Client: The target is an Lrp/AsnC family transcriptional regulator from Actinomycetota.

Target sequence: MERTYILVQTSLGKAASAAALVSGIQGVVRSDDVTGPYDVIVTAEAESVHLLGQIVARIQAVEGVTRTHACPVPKGHRHGNGGHVGLDPSAECEG

Starting minibinder: MPKATDKQIEEYKEVIREAVKKRPDRARDIIENNITFARNSKYEIAYRFVEAIREVGREILAAQ

Co-folded model of the target and the binder:
């Protein structure tokens, strides 16, 4: 799975409605209206980068959205609560 | 290396056309932001998606 965060700015008073509309887009995992320099923070996931691009385009079309900034997450930079299954680097078989 | 299919390219173009149709006031932003997103991809297939997005951008300008 590929992941991106999208930082969204909305028209005054539109953050909650935009977040709700965004949450209905396939591939959006989380959509929160927030305080600060952005109004909605979105987490989206898809099987490929081009599918993420489709989600980004759909978010930009949501009513009330004025600006978006996508922050893709490279696969090696995901720091979650999932356990890591270490592979033994010395497990190579003899030839 | 993954290869974008013609079908994937056409699906992406249609999504962008729909987005611009819903928000014509944001057409330039939609085009520019999706070019930037595709270029930030580190895969060779990004070039095909950038070209597809540019083609949609030209269609929108020609329709003015």
């Amino acid at each position: 799975m590929e992941r991106t965060y999208i930082l969204v700015q909305t028209s005054l008073g539109k953050a909650a409605s935009a977040a709700a509309l965004v949450s209905g887009i396939q591939g959006v995992v989380r959509s929160d209206d927030v305080t600060g320099p952005y109004d909605v923070i979105v987490t989206a996931e898809a099987e490929s980068v081009h599918l993420l691009g489709q989600i980004v385009a759909r978010i930009q079309a949501v009513e009330g959205v004025t600006r978006t900034h996508a922050c893709p997450v490279p696969k090696g930079h995901r720091h979650g609560n999932g356990g890591h299954v270490g592979l033994d680097p010395s497990a190579e078989c003899e030839g | 290396m993954p290869k974008a299919t013609d079908k994937q390219i056409e699906e992406y173009k249609e999504v962008i056309r729909e987005a611009v149709k819903k928000r014509p006031d944001r057409a330039r932003d939609i085009i520019e932001n999706n070019i930037t997103f595709a270029r930030n991809s580190k895969y060779e297939i990004a070039y095909r998606f950038v070209e597809a997005i540019r083609e949609v951008g030209r269609e929108i300008l020609a329709a003015q």

Consultant: All the structures and binding outcomes we discuss are computed predictions, with no laboratory measurement behind them.

Client: The first design makes two mutations in the binder, A19V and R23L. Ala19, in helix 1, grazes target Ala57 and Ala61. Arg23, in the following loop, rests on target Ala61 and hydrogen-bonds to the backbone of Val62 and Val65. True or false: the pair weakens predicted binding.

Consultant: True, and by a lot. No reliable bound arrangement emerges. Leucine cannot make arginine's side-chain hydrogen bonds, and valine may crowd the target helix, but their effects can't be separated here. The starting sequence remains the template, the best design so far.

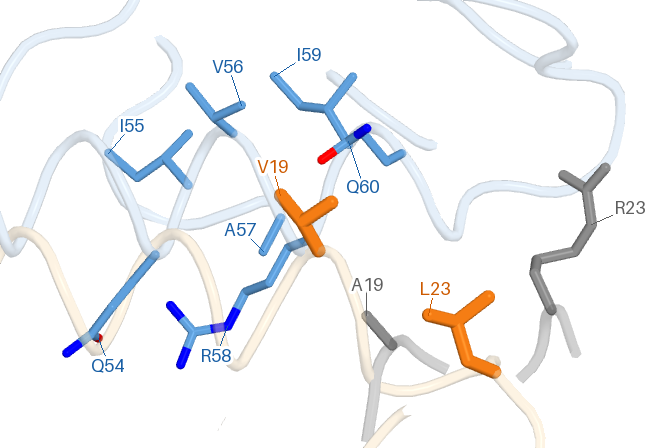
A19V and R23L are overlaid on the template's pose beside target Gln54 through Gln60, with old side chains gray, new ones orange and target residues blue. Only one of the repeated predictions is pictured each time, with dashes for its possible hydrogen bonds; the text goes by what most predictions agree on, which may be fewer bonds.

Client: Binder Val15, in helix 1, lies against target Gln54 and Arg58. Is the V15D design worse at binding than the template?

Consultant: Yes, it is predicted to be far worse, with no dependable placement on the target. Aspartate might look like a partner for Arg58, but valine probably covers the hydrocarbon stems of those side chains, where burying a charge is costly.

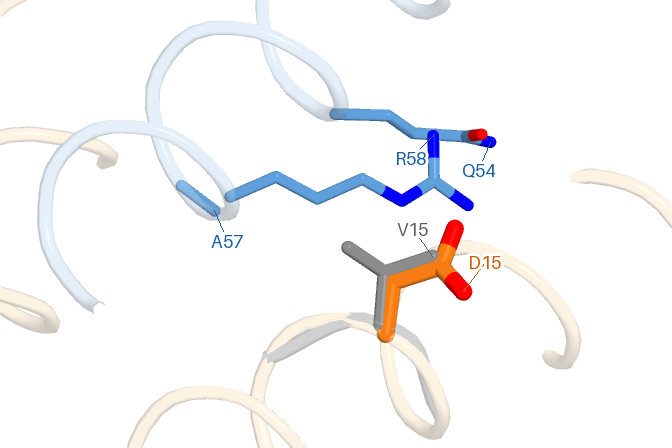
V15D is overlaid on the template's pose near target Gln54, Ala57 and Arg58.

Client: The binder's loop residue Arg26 hydrogen-bonds to the backbone of target Gln60 and Thr66 and leans on Val65 and Thr66. Quick sanity check on R26E: gain, loss, or wash?

Consultant: A large predicted loss, and the binder's position becomes uncertain. Arginine presumably donates its hydrogen bonds to backbone carbonyl oxygens, which would be unfavorable neighbors for a negatively charged glutamate.

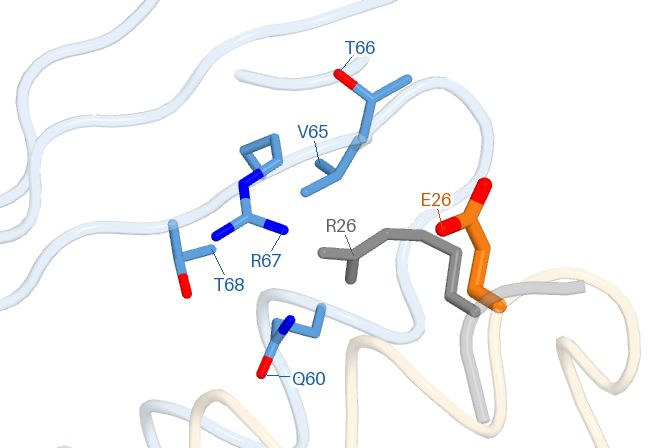
R26E is shown with target Gln60 and Val65 through Thr68.

Client: Binder Tyr12, in helix 1, covers target Gly53 and Gln54. Can you tell me, is Y12F better, worse, or the same as the template?

Consultant: About the same in predicted binding, so Tyr12 stays. Phenylalanine covers the same residues, suggesting the hydroxyl adds little. Target Gln60 also changes hydrogen-bond partners, from binder Asp29 and Asn34 to Asn33.

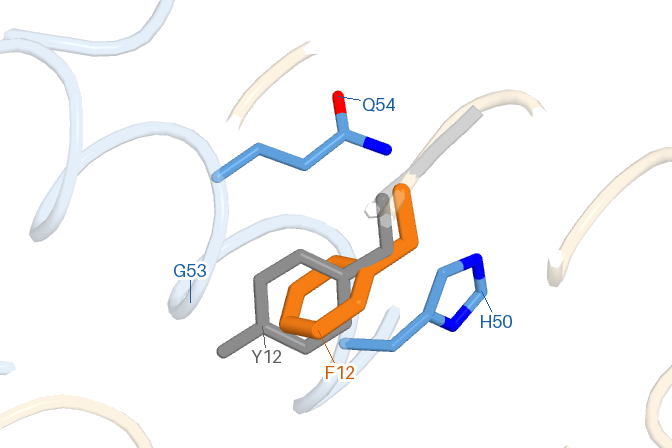
Y12F is shown with target His50, Gly53 and Gln54.

Client: Met1, at the binder's N-terminus, has no consistent contact with the target. True or false: M1G makes a weaker binder.

Consultant: False, it is predicted to bind more strongly, and M1G enters the template. Gly1 has no consistent contact either, so the contacts don't explain the gain.

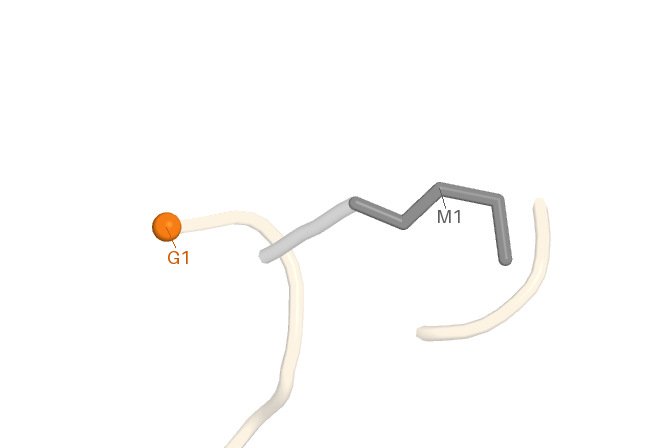
M1G is shown with the old binder overlaid on the new pose and no target residue close enough to draw.

Client: Binder Phe49, in helix 3, sits against target His50. Is the F49H design worse at binding than the template?

Consultant: Yes, it's predicted to be worse. The new histidine still touches His50 and adds a hydrogen bond to it. Elsewhere, binder Phe37 reaches target Val49, while binder Asn33 loses a hydrogen bond to target Thr68. The added bond may not repay the cost of taking a more polar ring out of water.

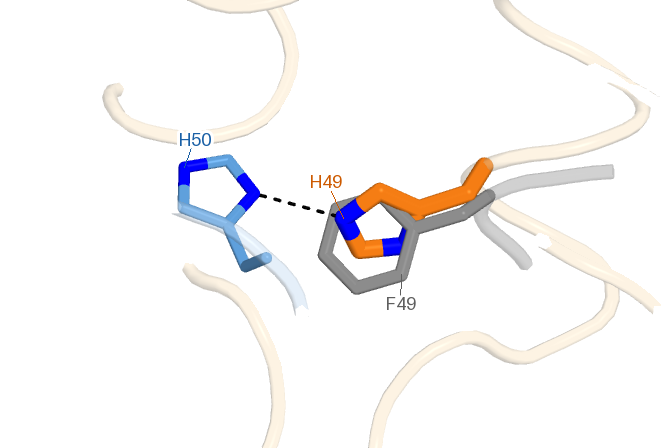
F49H is shown beside target His50.

Client: Back to binder Arg23, which touches target Ala61 and bonds to the Val62 and Val65 backbone. Quick check on R23N alone: gain, loss, or wash?

Consultant: A large loss in the predictions, with no trustworthy complex to inspect. Asparagine can donate hydrogen bonds but is probably too short to reach that target loop, a link this template seems to depend on.

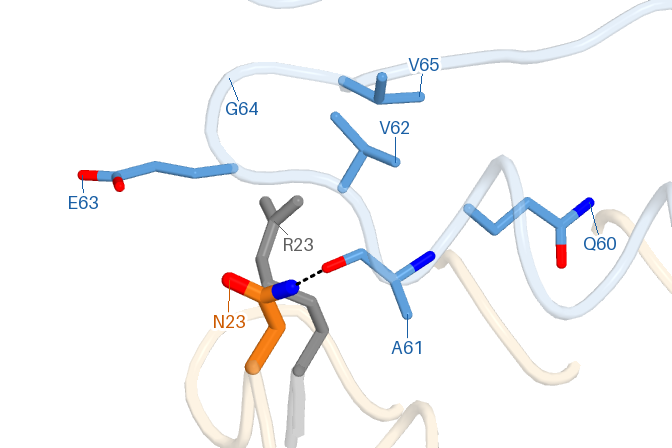
R23N is shown with target Gln60 through Val65.

Client: Binder Gln8, in helix 1, touches target His50, while the binder's loop residue Tyr43 has no persistent contact in this template. Is Q8D with Y43S better, worse, or the same?

Consultant: Better, by prediction, and both mutations join the template. Asp8 still touches His50, and Ser43 has no persistent contact in this comparison. A carboxylate may suit the neighboring histidine, but the contacts are unchanged and neither mutation can take the credit alone.

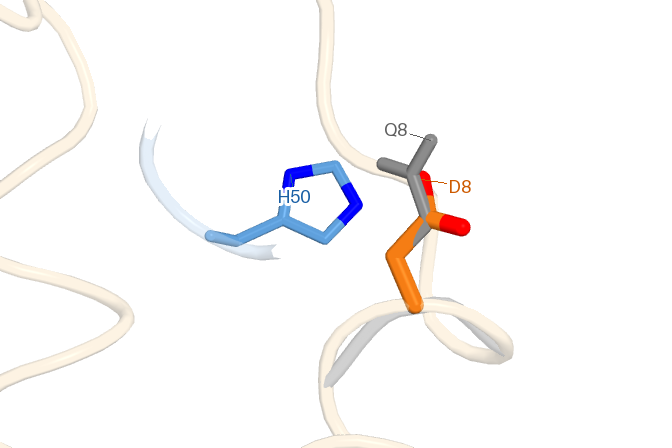
Q8D is shown beside target His50.

Client: In binder helix 2, Ile30 touches target Gln60, and Phe37 nestles among target Thr4, Leu52, Gly53, Val56, Ala70 and Pro72. True or false: I30T with F37L weakens binding.

Consultant: True, predicted binding is much weaker. Leu37 no longer reaches Thr4 or Gly53, and Thr30 shifts to target Ala57. Among other rearrangements, binder Arg26 loses its bond to the Gln60 backbone. Leucine probably underfills this largely hydrophobic pocket, though the smaller, more polar threonine may share the blame.

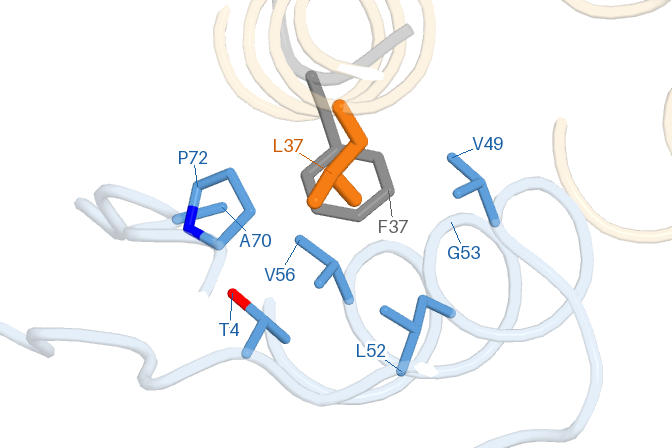
F37L is shown among target Thr4, Val49, Leu52, Gly53, Val56, Ala70 and Pro72.

Client: Binder Phe49 still rests on target His50. Is the F49L design worse at binding than the template?

Consultant: No, it's predicted to be better, and F49L is carried forward. Leucine contacts both target Val49 and His50. Binder Ala4, Ala19 and Phe37 pick up target His50, Ala57 and Val49 respectively, while binder Asn34 leaves Ala57. Given the histidine result, this site seems to prefer a nonpolar side chain, with leucine fitting better than a flat ring.

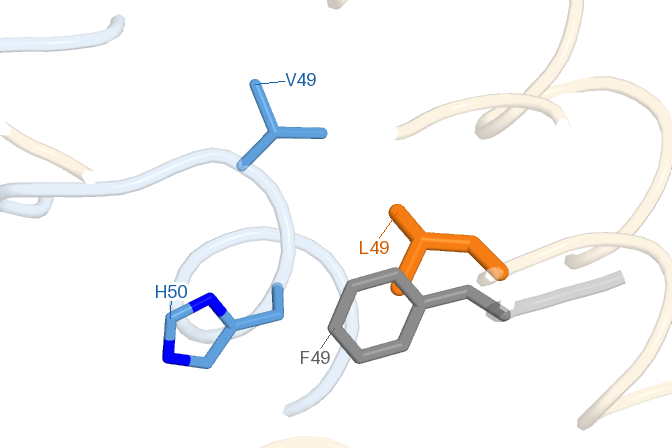
F49L is shown with target Val49 and His50.

Client: Binder Ile30 lies against target Gln60, and Asn34, a turn along helix 2, hydrogen-bonds to that glutamine. Quick sanity check on I30T with N34H: gain, loss, or wash?

Consultant: A large computed loss. Thr30 still touches Gln60, and His34 keeps the hydrogen bond while pressing on target Val56, Ala57 and Gln60. However, binder Arg23 comes off target Ala61, and binder Arg26 loses its Gln60 backbone bond. The larger histidine may displace the binder, but I30T appears in this pair and the earlier one, so it could be responsible.

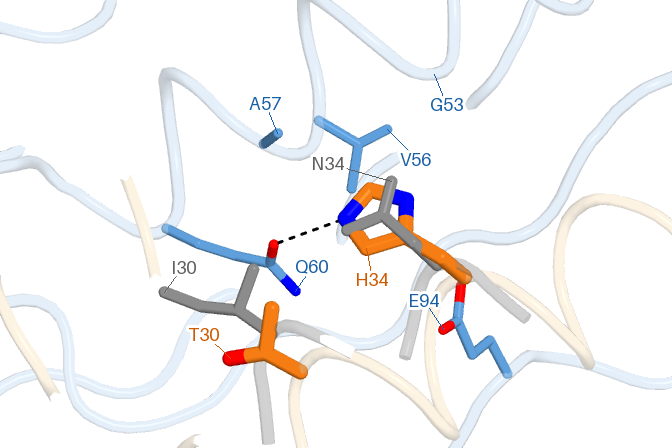
I30T and N34H are shown with target Gly53, Val56, Ala57 and Gln60.

Client: Binder Arg26 bonds to the backbone of target Gln60 and Thr66 and lies along Val65 and Thr66. Can you tell me, is R26L better, worse, or the same?

Consultant: About the same in predicted binding, so the template keeps arginine. Leucine only brushes Gln60, Val65 and Thr66. Arginine's bonds therefore look dispensable here, and the earlier glutamate result probably reflects its negative charge, although the template has changed since.

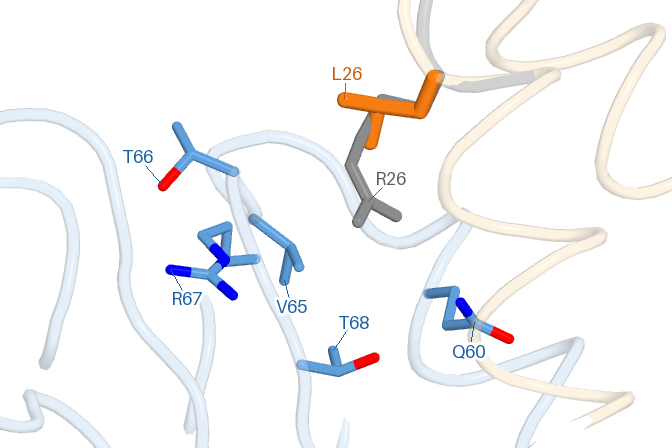
R26L is shown with target Gln60 and Val65 through Thr68.

Client: Now binder Ile30, resting on target Gln60, changes alone. True or false: I30Y makes a weaker binder.

Consultant: True, it is predicted to be far weaker. Tyrosine keeps the Gln60 contact and bonds to its backbone, but binder Arg26 loses its own bond there, and binder Ala19 and Arg23 lose target Ala57 and Ala61. The bulky ring probably wedges the neighboring surfaces apart.

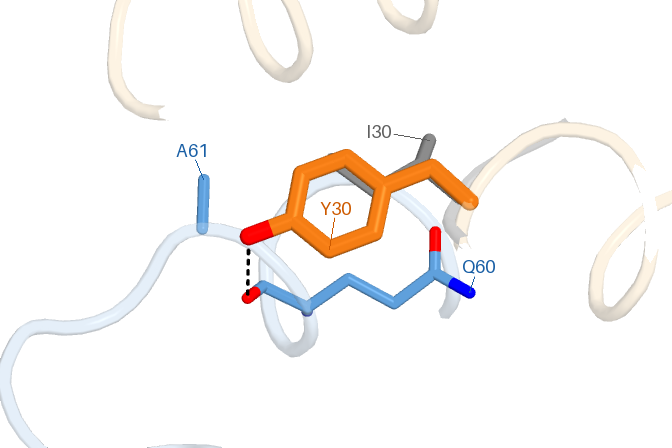
I30Y is shown with target Gln60 and Ala61.

Client: Binder Tyr12 lies over target Gly53 and Gln54. Is the Y12N design worse at binding than the template?

Consultant: No, the predictions are comparable, and Tyr12 stays. Asparagine gives up Gly53 but touches target His50 and Gln54, hydrogen-bonding to Gln54 and the His50 backbone. These polar contacts may compensate for the missing ring.

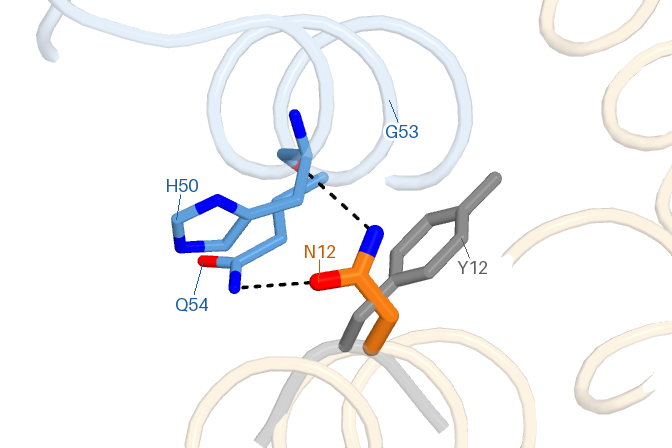
Y12N is shown with target His50, Gly53 and Gln54.

Client: Binder Lys22, ending helix 1, touches target Ala61. Binder Asn33, in helix 2, hydrogen-bonds to both the backbone and side chain of target Thr68. Quick check on K22N with N33L: gain, loss, or wash?

Consultant: A predicted loss. Asn22 hardly reaches Ala61, and Leu33 settles on target Gln60, which loses its contacts with binder Asp29 and Ile30. Leucine's inability to hydrogen-bond to the Thr68 strand is a plausible cause, but this design doesn't isolate it.

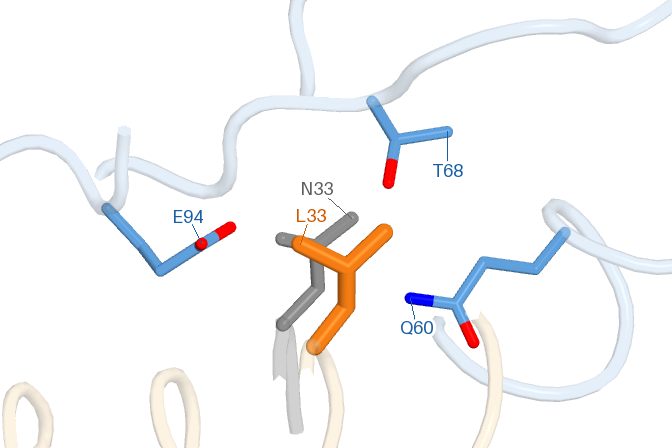
N33L is shown with target Gln60, Thr68 and Glu94.

Client: Binder Val15 contacts target Gln54 and Arg58, and binder Arg23 engages target Ala61 and the Val62 and Val65 backbone. Is V15L with R23N better, worse, or the same as the template?

Consultant: About the same, as modelled, so neither is kept. Leu15 holds both of valine's partners, Asn23 only skims Val65, and binder Thr5 and Asp8 gain contacts along the target helix. R23N alone is very damaging in the earlier template, so either Leu15 or the mutations adopted since may cushion it.

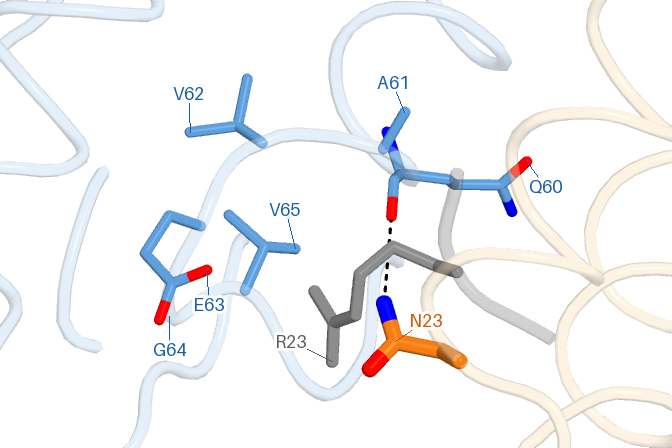
R23N is shown beside target Gln60 through Val65.

Client: Binder Lys22 rests on target Ala61. True or false: K22I makes a weaker binder.

Consultant: False; predicted binding barely shifts, and the template stands. Isoleucine keeps the Ala61 contact, though binder Asp29 loses its backbone bond to target Gln60. Lysine probably contributes through its hydrocarbon stem, which isoleucine can mimic.

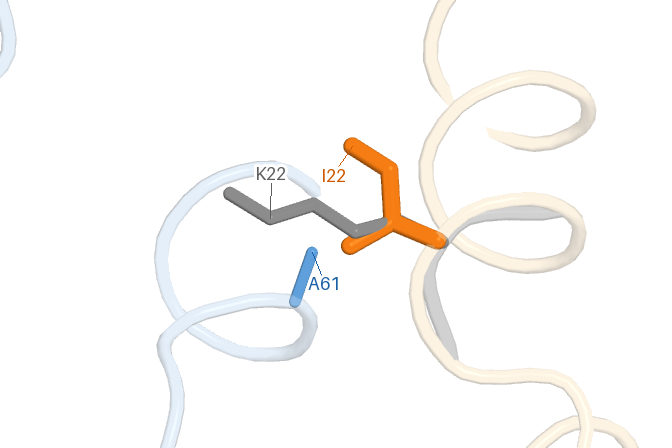
K22I is shown beside target Ala61.

Client: Which design ranks best overall?

Consultant: The one carrying M1G, Q8D, Y43S and F49L. It is predicted to bind far better than the start, with a confidently modelled interface.

Its sequence: GPKATDKDIEEYKEVIREAVKKRPDRARDIIENNITFARNSKSEIAYRLVEAIREVGREILAAQ

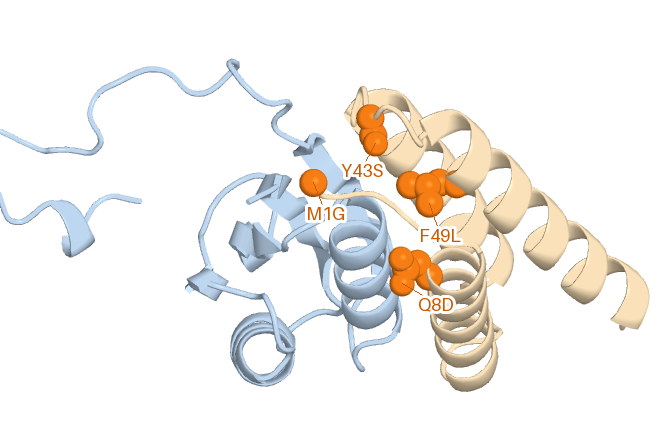
The whole final complex is shown with the target pale blue, the binder pale orange and side chains that differ from the start as orange spheres.

Client: What does this target want from a binder?

Consultant: The predictions favor nonpolar side chains fitted along the target helix from Val49 to Ala61. On the binder, that means leucine at 49, an aliphatic residue at 15, isoleucine at 30, and probably phenylalanine at 37, filling the pocket around target Leu52, Val56, Ala70 and Pro72. Binder Asn33 and Asn34 supply hydrogen bonds to target Thr68 and Gln60, though the evidence for 33, 34 and 37 comes from paired mutations, as does that for Asp8 and Ser43.

Arginine is the safest choice at binder position 23, where it reaches the target's loop backbone, although its importance depends on context. Binder positions 12, 22 and 26 are more tolerant. The predictions argue against negative charge at 15 or 26, histidine at 49 and a bulky ring at 30. In those last two cases, a new hydrogen bond comes with weaker predicted binding, so the fit of the whole interface appears to matter more than any added contact.